A binder for this cupin domain-containing protein faced a chemically mixed site, where strands, helices and loops presented apolar side chains alongside charges and backbone polar groups. Covering such a surface means displacing water, which is favorable over hydrocarbon but costly wherever a polar group is left without a partner.

Target sequence: MVVREAETEILTVAQVTGRLYADSSQVGGALSAQRITLGQGASGASPHHHTRASELFYVLQGAAEILTGDRVLTAEQGDLVVVPPRAVHAFAAAPGTEADLLVVVTPGIERFEYFRQLQRVAKGEAALESILDTQDLYDNHFDENQVWQQHLLRRARPFPVSVSSRGAGEGPGRMSRA

Starting binder sequence: QKTITVWAYYDPQTNRIIFVIPPDVSEDDVREVIEVFRRAFRNNKLRVRRDGPYTIVSLRATEELRALVKR

Predicted starting complex, target first:
Amino acid sequence: MVVREAETEILTVAQVTGRLYADSSQVGGALSAQRITLGQGASGASPHHHTRASELFYVLQGAAEILTGDRVLTAEQGDLVVVPPRAVHAFAAAPGTEADLLVVVTPGIERFEYFRQLQRVAKGEAALESILDTQDLYDNHFDENQVWQQHLLRRARPFPVSVSSRGAGEGPGRMSRA
Amino acid sequence: QKTITVWAYYDPQTNRIIFVIPPDVSEDDVREVIEVFRRAFRNNKLRVRRDGPYTIVSLRATEELRALVKR
């Protein structure tokens, strides 16, 4: 079996481009394969795990930061990262660079529709709950992770919020505002 | 009037703008920040949830909002 890049389905959301190469059913359940291209510093997948599958990342160009268990590592062009079943993982392009990744899951997960649904949610054509309600279906179980949360904060923008003072005066029930 | 700094970023997986209220902000101040967001984004559906010690406020991204936090 050969899959030509020109024949792949392309899904784009902001700075994330996915190319769908092989779904599990096309290869007898052996694997599923995508190419994911992240713009400079863009986030990819949020923390999650698979119960039965390993996930492989191969860096085709640029560099990625990848959560594996409790650590974030940097993978550069030519590096291979394998995440075993049940290990929490997440990824993003490294700061200051793009990341172009071959992503393989083995044994395969039938999940082209998962990526299509992600795009529908991004376009406002489906609710976020549709992703959250299919975790068992796609064996994609979201995890809270403090290491990754702190990693995301390093690229977050500070956003000041002015709140009403509660000092000498009462809370909000005062004069009208312009 | 006082200023509380939160963190903001875009999550492309969900197409949402994410505001993270730090855990050292008092519960009363968290409620005040959420009310400020409700006023500022009154034409949007806000989602508020806890994530460990953090309070997360999110809304569906627009081009304007993505530009604001993409830096």

All structures and outcomes described here were computed, with no affinity measured. Each step applied a set of swaps to the baseline, the best design up to that point. Swaps always refer to the 71-residue minibinder, which at the outset could not be placed reliably on the target.

## Step 1: R66Y + K70H

R66Y + K70H left predicted affinity about the same. Both swaps replaced basic residues in the binder's second helix with aromatic ones. The binding mode remained undefined, and neither was kept.

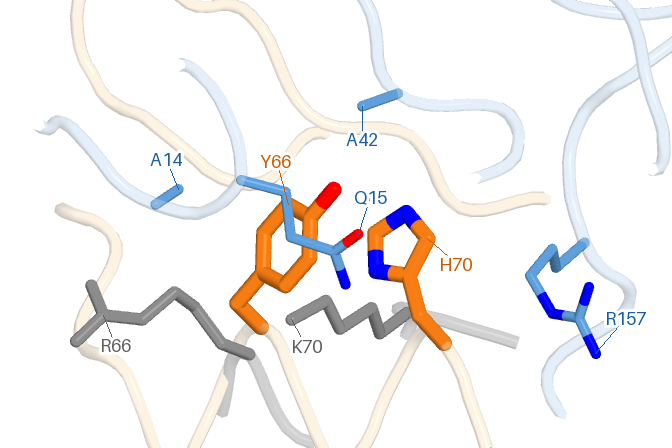
R66Y + K70H with target A14, Q15, A42 and R157; old side chains are gray, new ones orange and target residues blue. Throughout, dashed lines are the polar contacts of just the one model drawn; a bond that most other predictions lack is treated as absent in the text.

## Step 2: V6L + Y54T

With V6L + Y54T, the modelled interaction was essentially unchanged. The binder's first strand gained a longer aliphatic side chain and its fourth lost an aromatic ring, but no dependable placement emerged. The baseline stood.

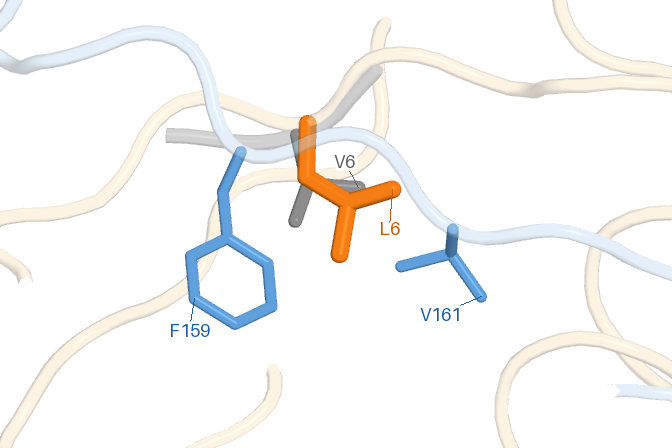
V6L with target F159 and V161.

## Step 3: V6D + D51R + R60Q

The V6D + D51R + R60Q variant was predicted to bind worse and was dropped. It put a charge in the binder's first strand, reversed one in the third and removed one from the fourth. Aspartate generally suits strands poorly, although there were no trustworthy contacts to explain the loss.

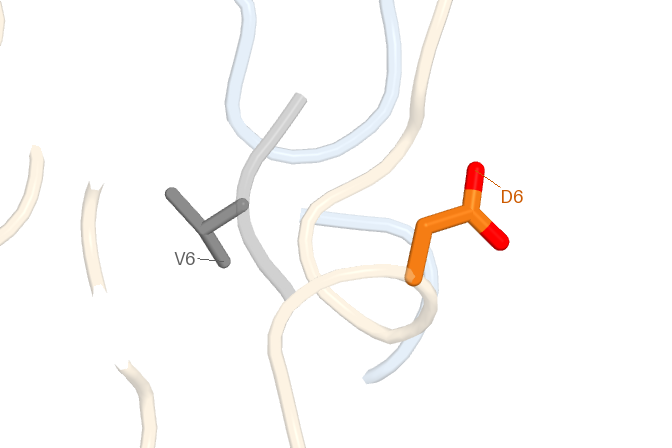
V6D, with the old binder overlaid on the new pose and no target residue near enough to draw.

## Step 4: V6D + F37W + L68M

Predicted affinity decreased with V6D + F37W + L68M, which was also discarded. Here the aspartate accompanied a larger aromatic in the binder's first helix and a more flexible side chain in its second. Its presence in both losses cast suspicion on V6D, though it was never tested alone and placement remained uncertain.

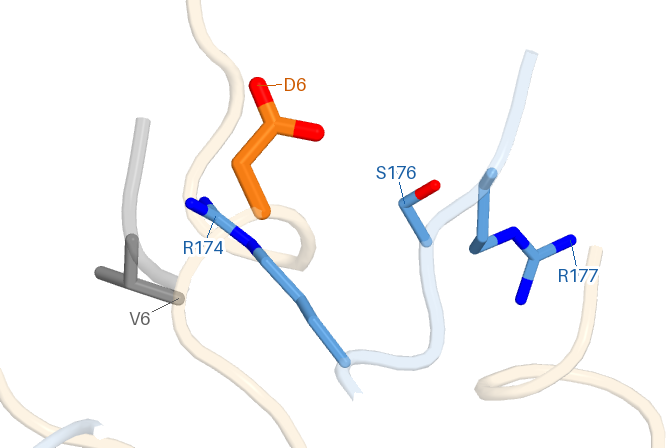
V6D, with the old binder overlaid on the new pose, and target R174, S176 and R177.

## Step 5: K2R + D29E + K70R

K2R + D29E + K70R made no appreciable difference to predicted binding. These swaps, in the binder's first strand, first helix and second helix respectively, preserved every charge. The pose stayed unresolved, and none was retained.

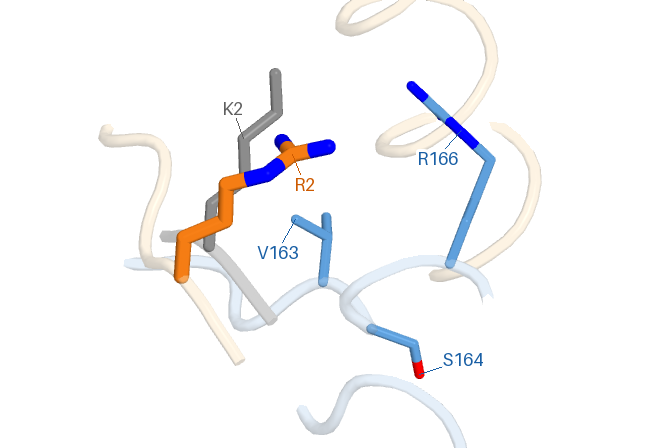
K2R with target V163, S164 and R166.

## Step 6: Q13A + R60L

The Q13A + R60L variant was predicted to bind about as well as the baseline, which stayed in place. Exchanging a loop amide and a fourth-strand charge for apolar groups did not settle where the binder sat.

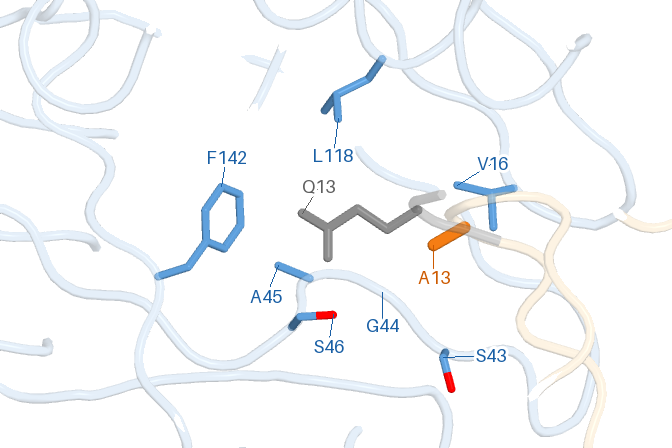
Q13A with target residues including S43, G44, A45 and L118.

## Step 7: A8I + D29E + R60Y

After A8I + D29E + R60Y, predicted affinity was again about level. The binder gained apolar bulk on its first strand, a longer acid on its first helix and a ring on its fourth strand, without acquiring a credible pose. The starting design remained the baseline.

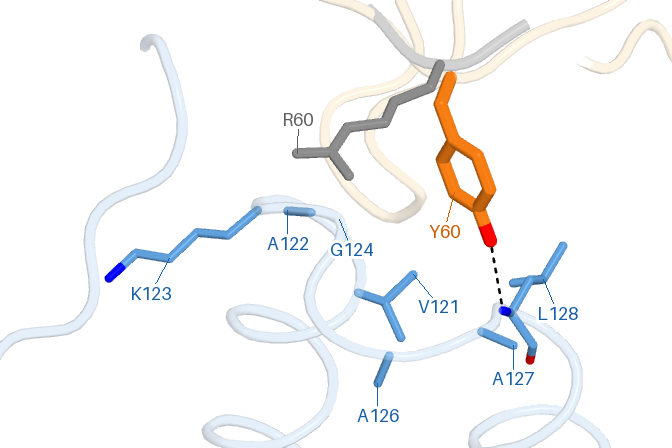
R60Y with target residues including V121, A122, G124 and L128.

## Step 8: Q1V + E32R

Q1V + E32R neither strengthened nor weakened the modelled interaction appreciably. An apolar first residue and a charge reversal in the binder's first helix left the interface undetermined, and both were set aside.

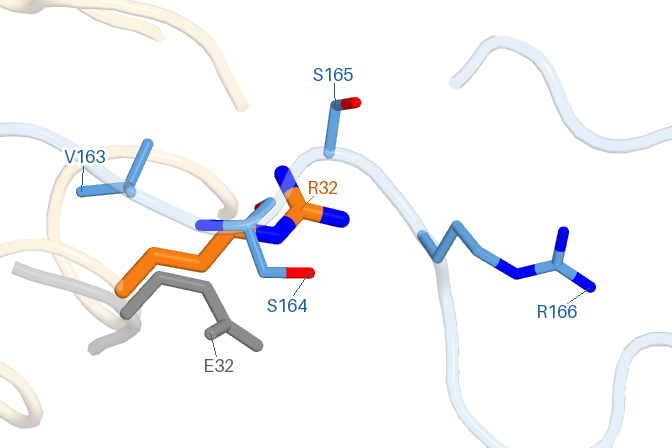
E32R with target V163, S164, S165 and R166.

## Step 9: A8I + R47Y

Predicted affinity increased with A8I + R47Y, which became the baseline. The binder now had a defined pose. Its I8 formed a backbone-to-backbone hydrogen bond with target R157 and lay against target R157 and F159, consistent with strand pairing. On the binder's third strand, Y47 rested against target L128 and E129 and hydrogen-bonded to the latter.

Isoleucine favors strands and covers more surface than alanine, while tyrosine suits neighboring apolar and acidic groups. Since A8I had not sufficed in step 7, R47Y or the combination probably mattered.

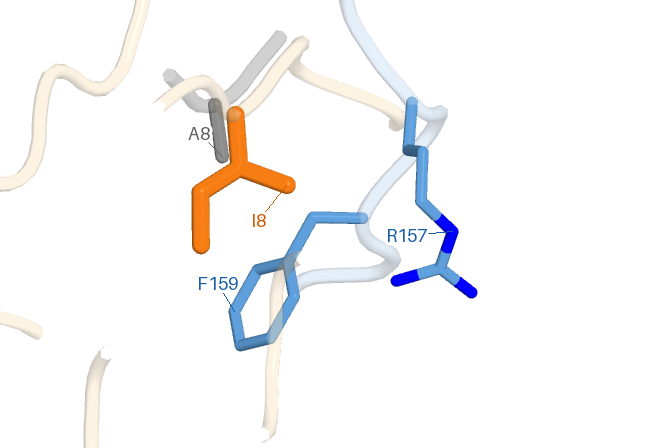
A8I with target R157 and F159.

## Step 10: T5M + R60L

T5M + R60L made the modelled interaction much stronger, and both were carried forward. In the binder's first strand, T5 had contacted target P158, whereas M5 reached both P158 and P160. In its fourth strand, R60 had met target G124, and L60 added target A122. Binder Y47 also gained a hydrogen bond to the backbone of target L128.

Both swaps plausibly buried more apolar surface, but their contributions could not be separated. R60L had brought no evident benefit in step 6, before there was a defined interface.

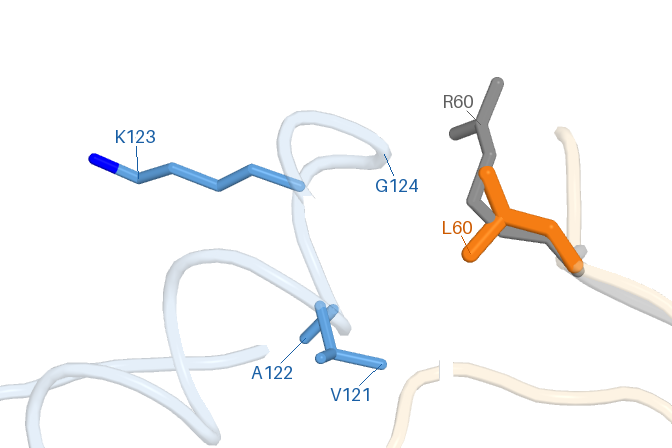
R60L with target V121, A122, K123 and G124.

## Step 11: M5I + Y9T + K70Y

The M5I + Y9T + K70Y variant was predicted to bind far worse and was rejected. Binder I5 still covered both target prolines. Further along that strand, Y9 had nestled against target L152 and A156, but the smaller T9 only grazed target S43 and A156. Binder position 70 exchanged a marginal contact with target R157 for packing against target Q15.

Elsewhere, new contacts with target G44 and S46 accompanied losses at V13, L118 and L128. Removing the binder's Y9 ring was a plausible cause of the decline, though not an isolated one.

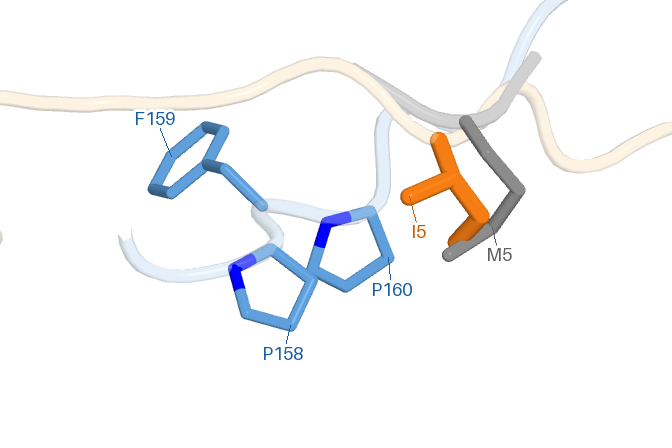
M5I with target P158, F159 and P160.

## Step 12: V6M + R50K

With V6M + R50K, predicted affinity held roughly steady, so the baseline was retained. Like V6, binder M6 paired its backbone with target F159 and lay against F159 and V161, suggesting room for a flexible apolar chain. Binder position 50, in the third strand, only brushed target E144 either way. A new hydrogen bond from the backbone of binder D51 to target Q146 may have offset packing lost by binder M5 and W7 around target P158.

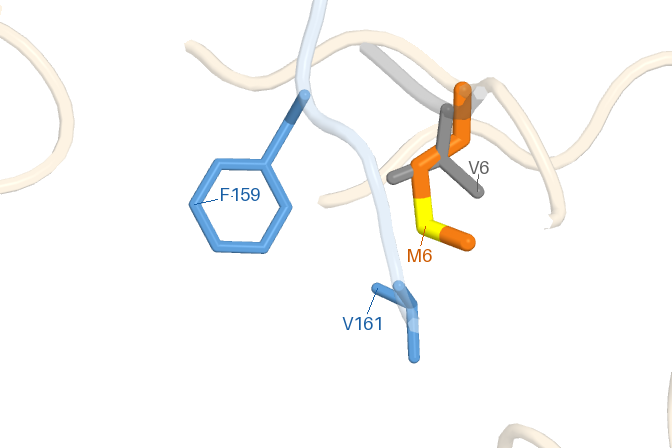
V6M with target F159 and V161.

## Step 13: V6Y + Y47I + D51N

Predicted affinity decreased sharply with V6Y + Y47I + D51N, and none was kept. The binder could no longer be placed reliably. Previously, its V6 had engaged target F159 and V161, its Y47 had hydrogen-bonded to target L128 and E129, and its D51 had sat against target E144.

Tyrosine may have been too bulky at the strand junction, and isoleucine lacked the ring and hydroxyl of binder Y47. Any relief of charge repulsion by D51N could not be judged in this combination.

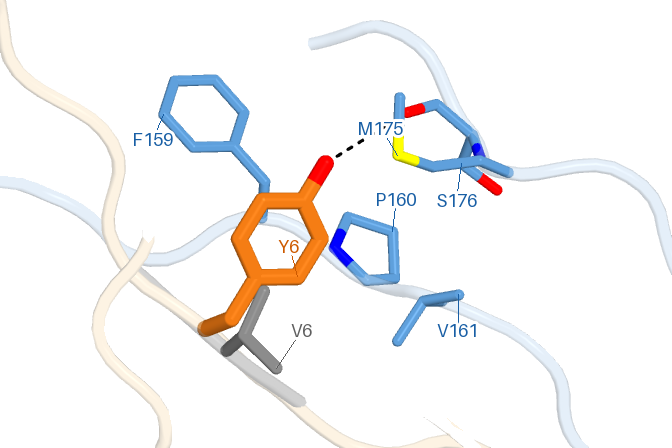
V6Y with target F159, P160, V161, M175 and S176.

## Step 14: M5I + T14I

M5I + T14I left the modelled interaction about as strong as before and was not adopted. Binder I5 preserved contact with target P158 and P160, while loop position 14 still only skirted target L118, V121, A122 and L128. The apparent tolerance of M5I pointed toward Y9T, K70Y or both as the source of the loss in step 11.

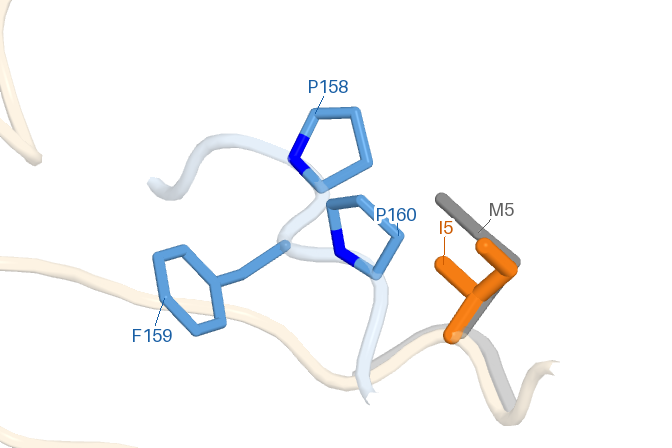
M5I with target P158, F159 and P160.

## Step 15: Q1S + P12A + K70R

The Q1S + P12A + K70R variant was predicted to bind far better and became the baseline. In a binder loop, P12 had leaned on target V16 and S43. A12 instead met target A42 and hydrogen-bonded through its backbone to target S43, which also gained a bond from binder D11. Replacing proline frees a backbone NH and relaxes local geometry, which may have improved the match to this polar target loop.

The other contact changes were losses. Binder position 1 gave up a backbone hydrogen bond to target S165, position 70 no longer skimmed target R157, and binder Y10 drew away from target A14. P12A thus offered the likeliest explanation, but was not tested alone.

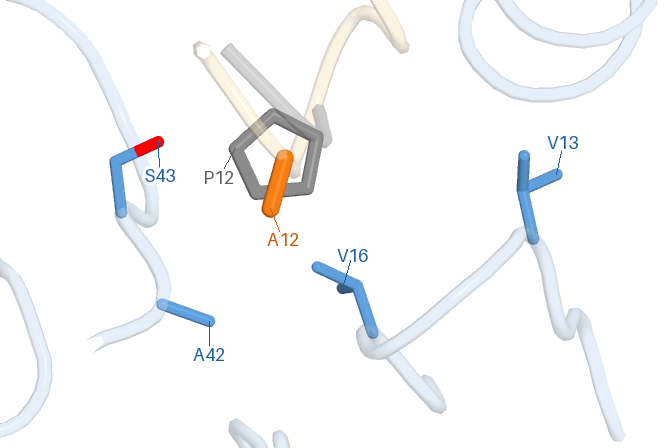
P12A with target V13, V16, A42 and S43.

## Step 16: Y10H + Q13N

Y10H + Q13N produced little change in predicted affinity, and the baseline stood. Either ring at binder position 10, in the first strand, made only glancing contact with target A14, Q15 and S43. The shorter binder N13 kept the backbone bond to target S43 and contact with G44, but lost target A45 and L118. The longer reach of glutamine therefore seemed dispensable.

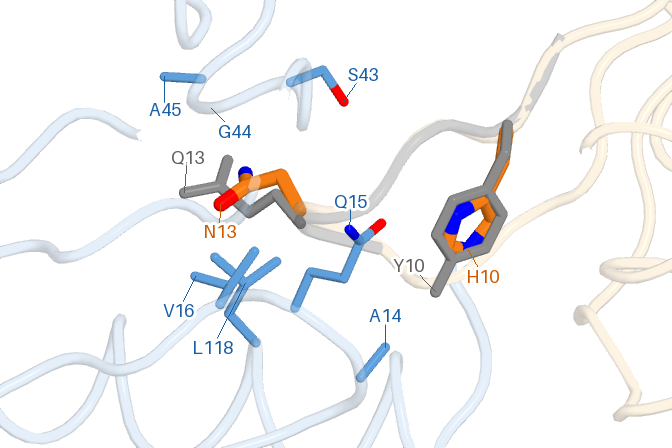
Y10H + Q13N with target residues including A14, Q15, S43, G44, A45 and L118.

## Step 17: V20L + F37D + G52R

The modelled interaction became much weaker with V20L + F37D + G52R, which was discarded. In the binder's second strand, L20 maintained contact with target L153. In its first helix, F37 had covered target V161, whereas D37 found no stable partner. In a binder loop, R52 lost the backbone hydrogen bond that G52 had made to target E144. The salt bridge from binder K45 to target E129 also disappeared, as did contact between binder L60 and target A122.

A charge in an apolar patch, the loss of glycine's backbone freedom, or both could have been responsible.

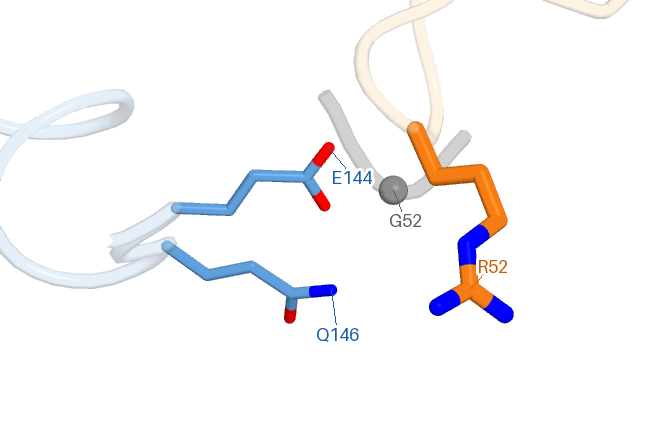
G52R with target E144 and Q146.

## Step 18: T14L + V69A

The T14L + V69A variant was predicted to bind much like the baseline and was not retained. Binder L14 reached target L128, whereas threonine had made only faint contacts nearby, but binder Q13 lost its packing against target L118. In the binder's second helix, position 69 remained at the fringe of target R157, so shortening it apparently cost little.

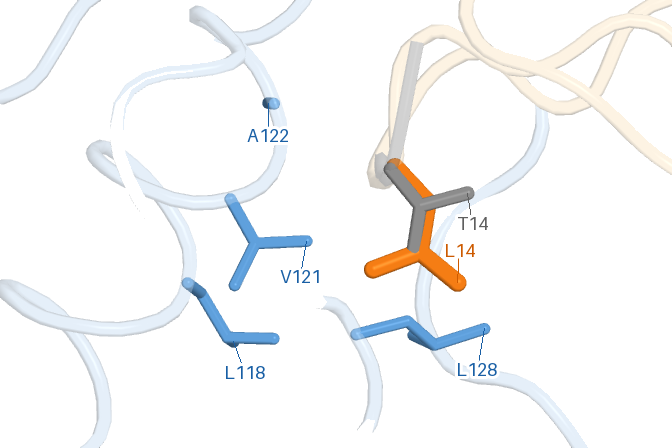
T14L with target L118, V121, A122 and L128.

## The resulting design

The best design came from step 15 and carried Q1S + T5M + A8I + P12A + R47Y + R60L + K70R. It had a confidently modelled interface and was predicted to bind far better than the start.

Final binder sequence: SKTIMVWIYYDAQTNRIIFVIPPDVSEDDVREVIEVFRRAFRNNKLYVRRDGPYTIVSLLATEELRALVRR

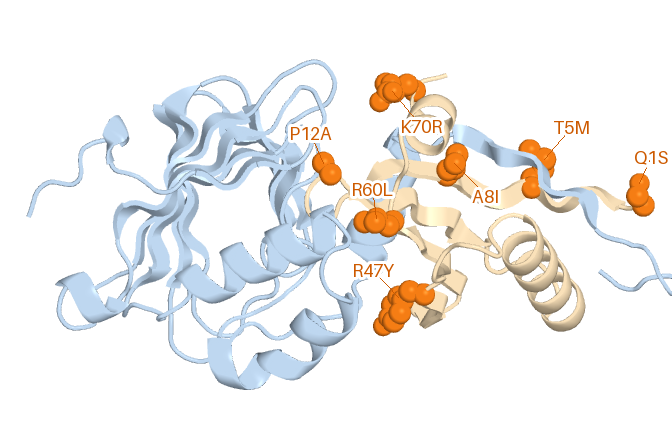
The final complex, with the target pale blue, the binder pale orange and side chains that differ from the start as orange spheres.

The predictions favored a binder whose first strand paired with the target's, joining the backbones of binder K2, I4, V6 and I8 to target V163, V161, F159 and R157 respectively. Apolar side chains lined this junction: methionine or isoleucine at binder position 5, valine or methionine at 6, and isoleucine at 8. Aromatics extended it, with binder W7 and Y9 against target L153 and L152, and binder F37 against target V161.

Around this core, the favored binder had tyrosine at 47 against target L128 and L132, leucine at 60 against target A122 and G124, and lysine at 45 opposite target E129. Its loops supplied backbone hydrogen bonds, from alanine at 12 and glutamine or asparagine at 13 to target S43, and from glycine at 52 to target E144.

Because swaps came in groups, the changes to avoid remained inferences. The predictions disfavored combinations that put aspartate or tyrosine at binder position 6, removed the rings at 9, 37 or 47, or replaced the glycine at 52 with arginine.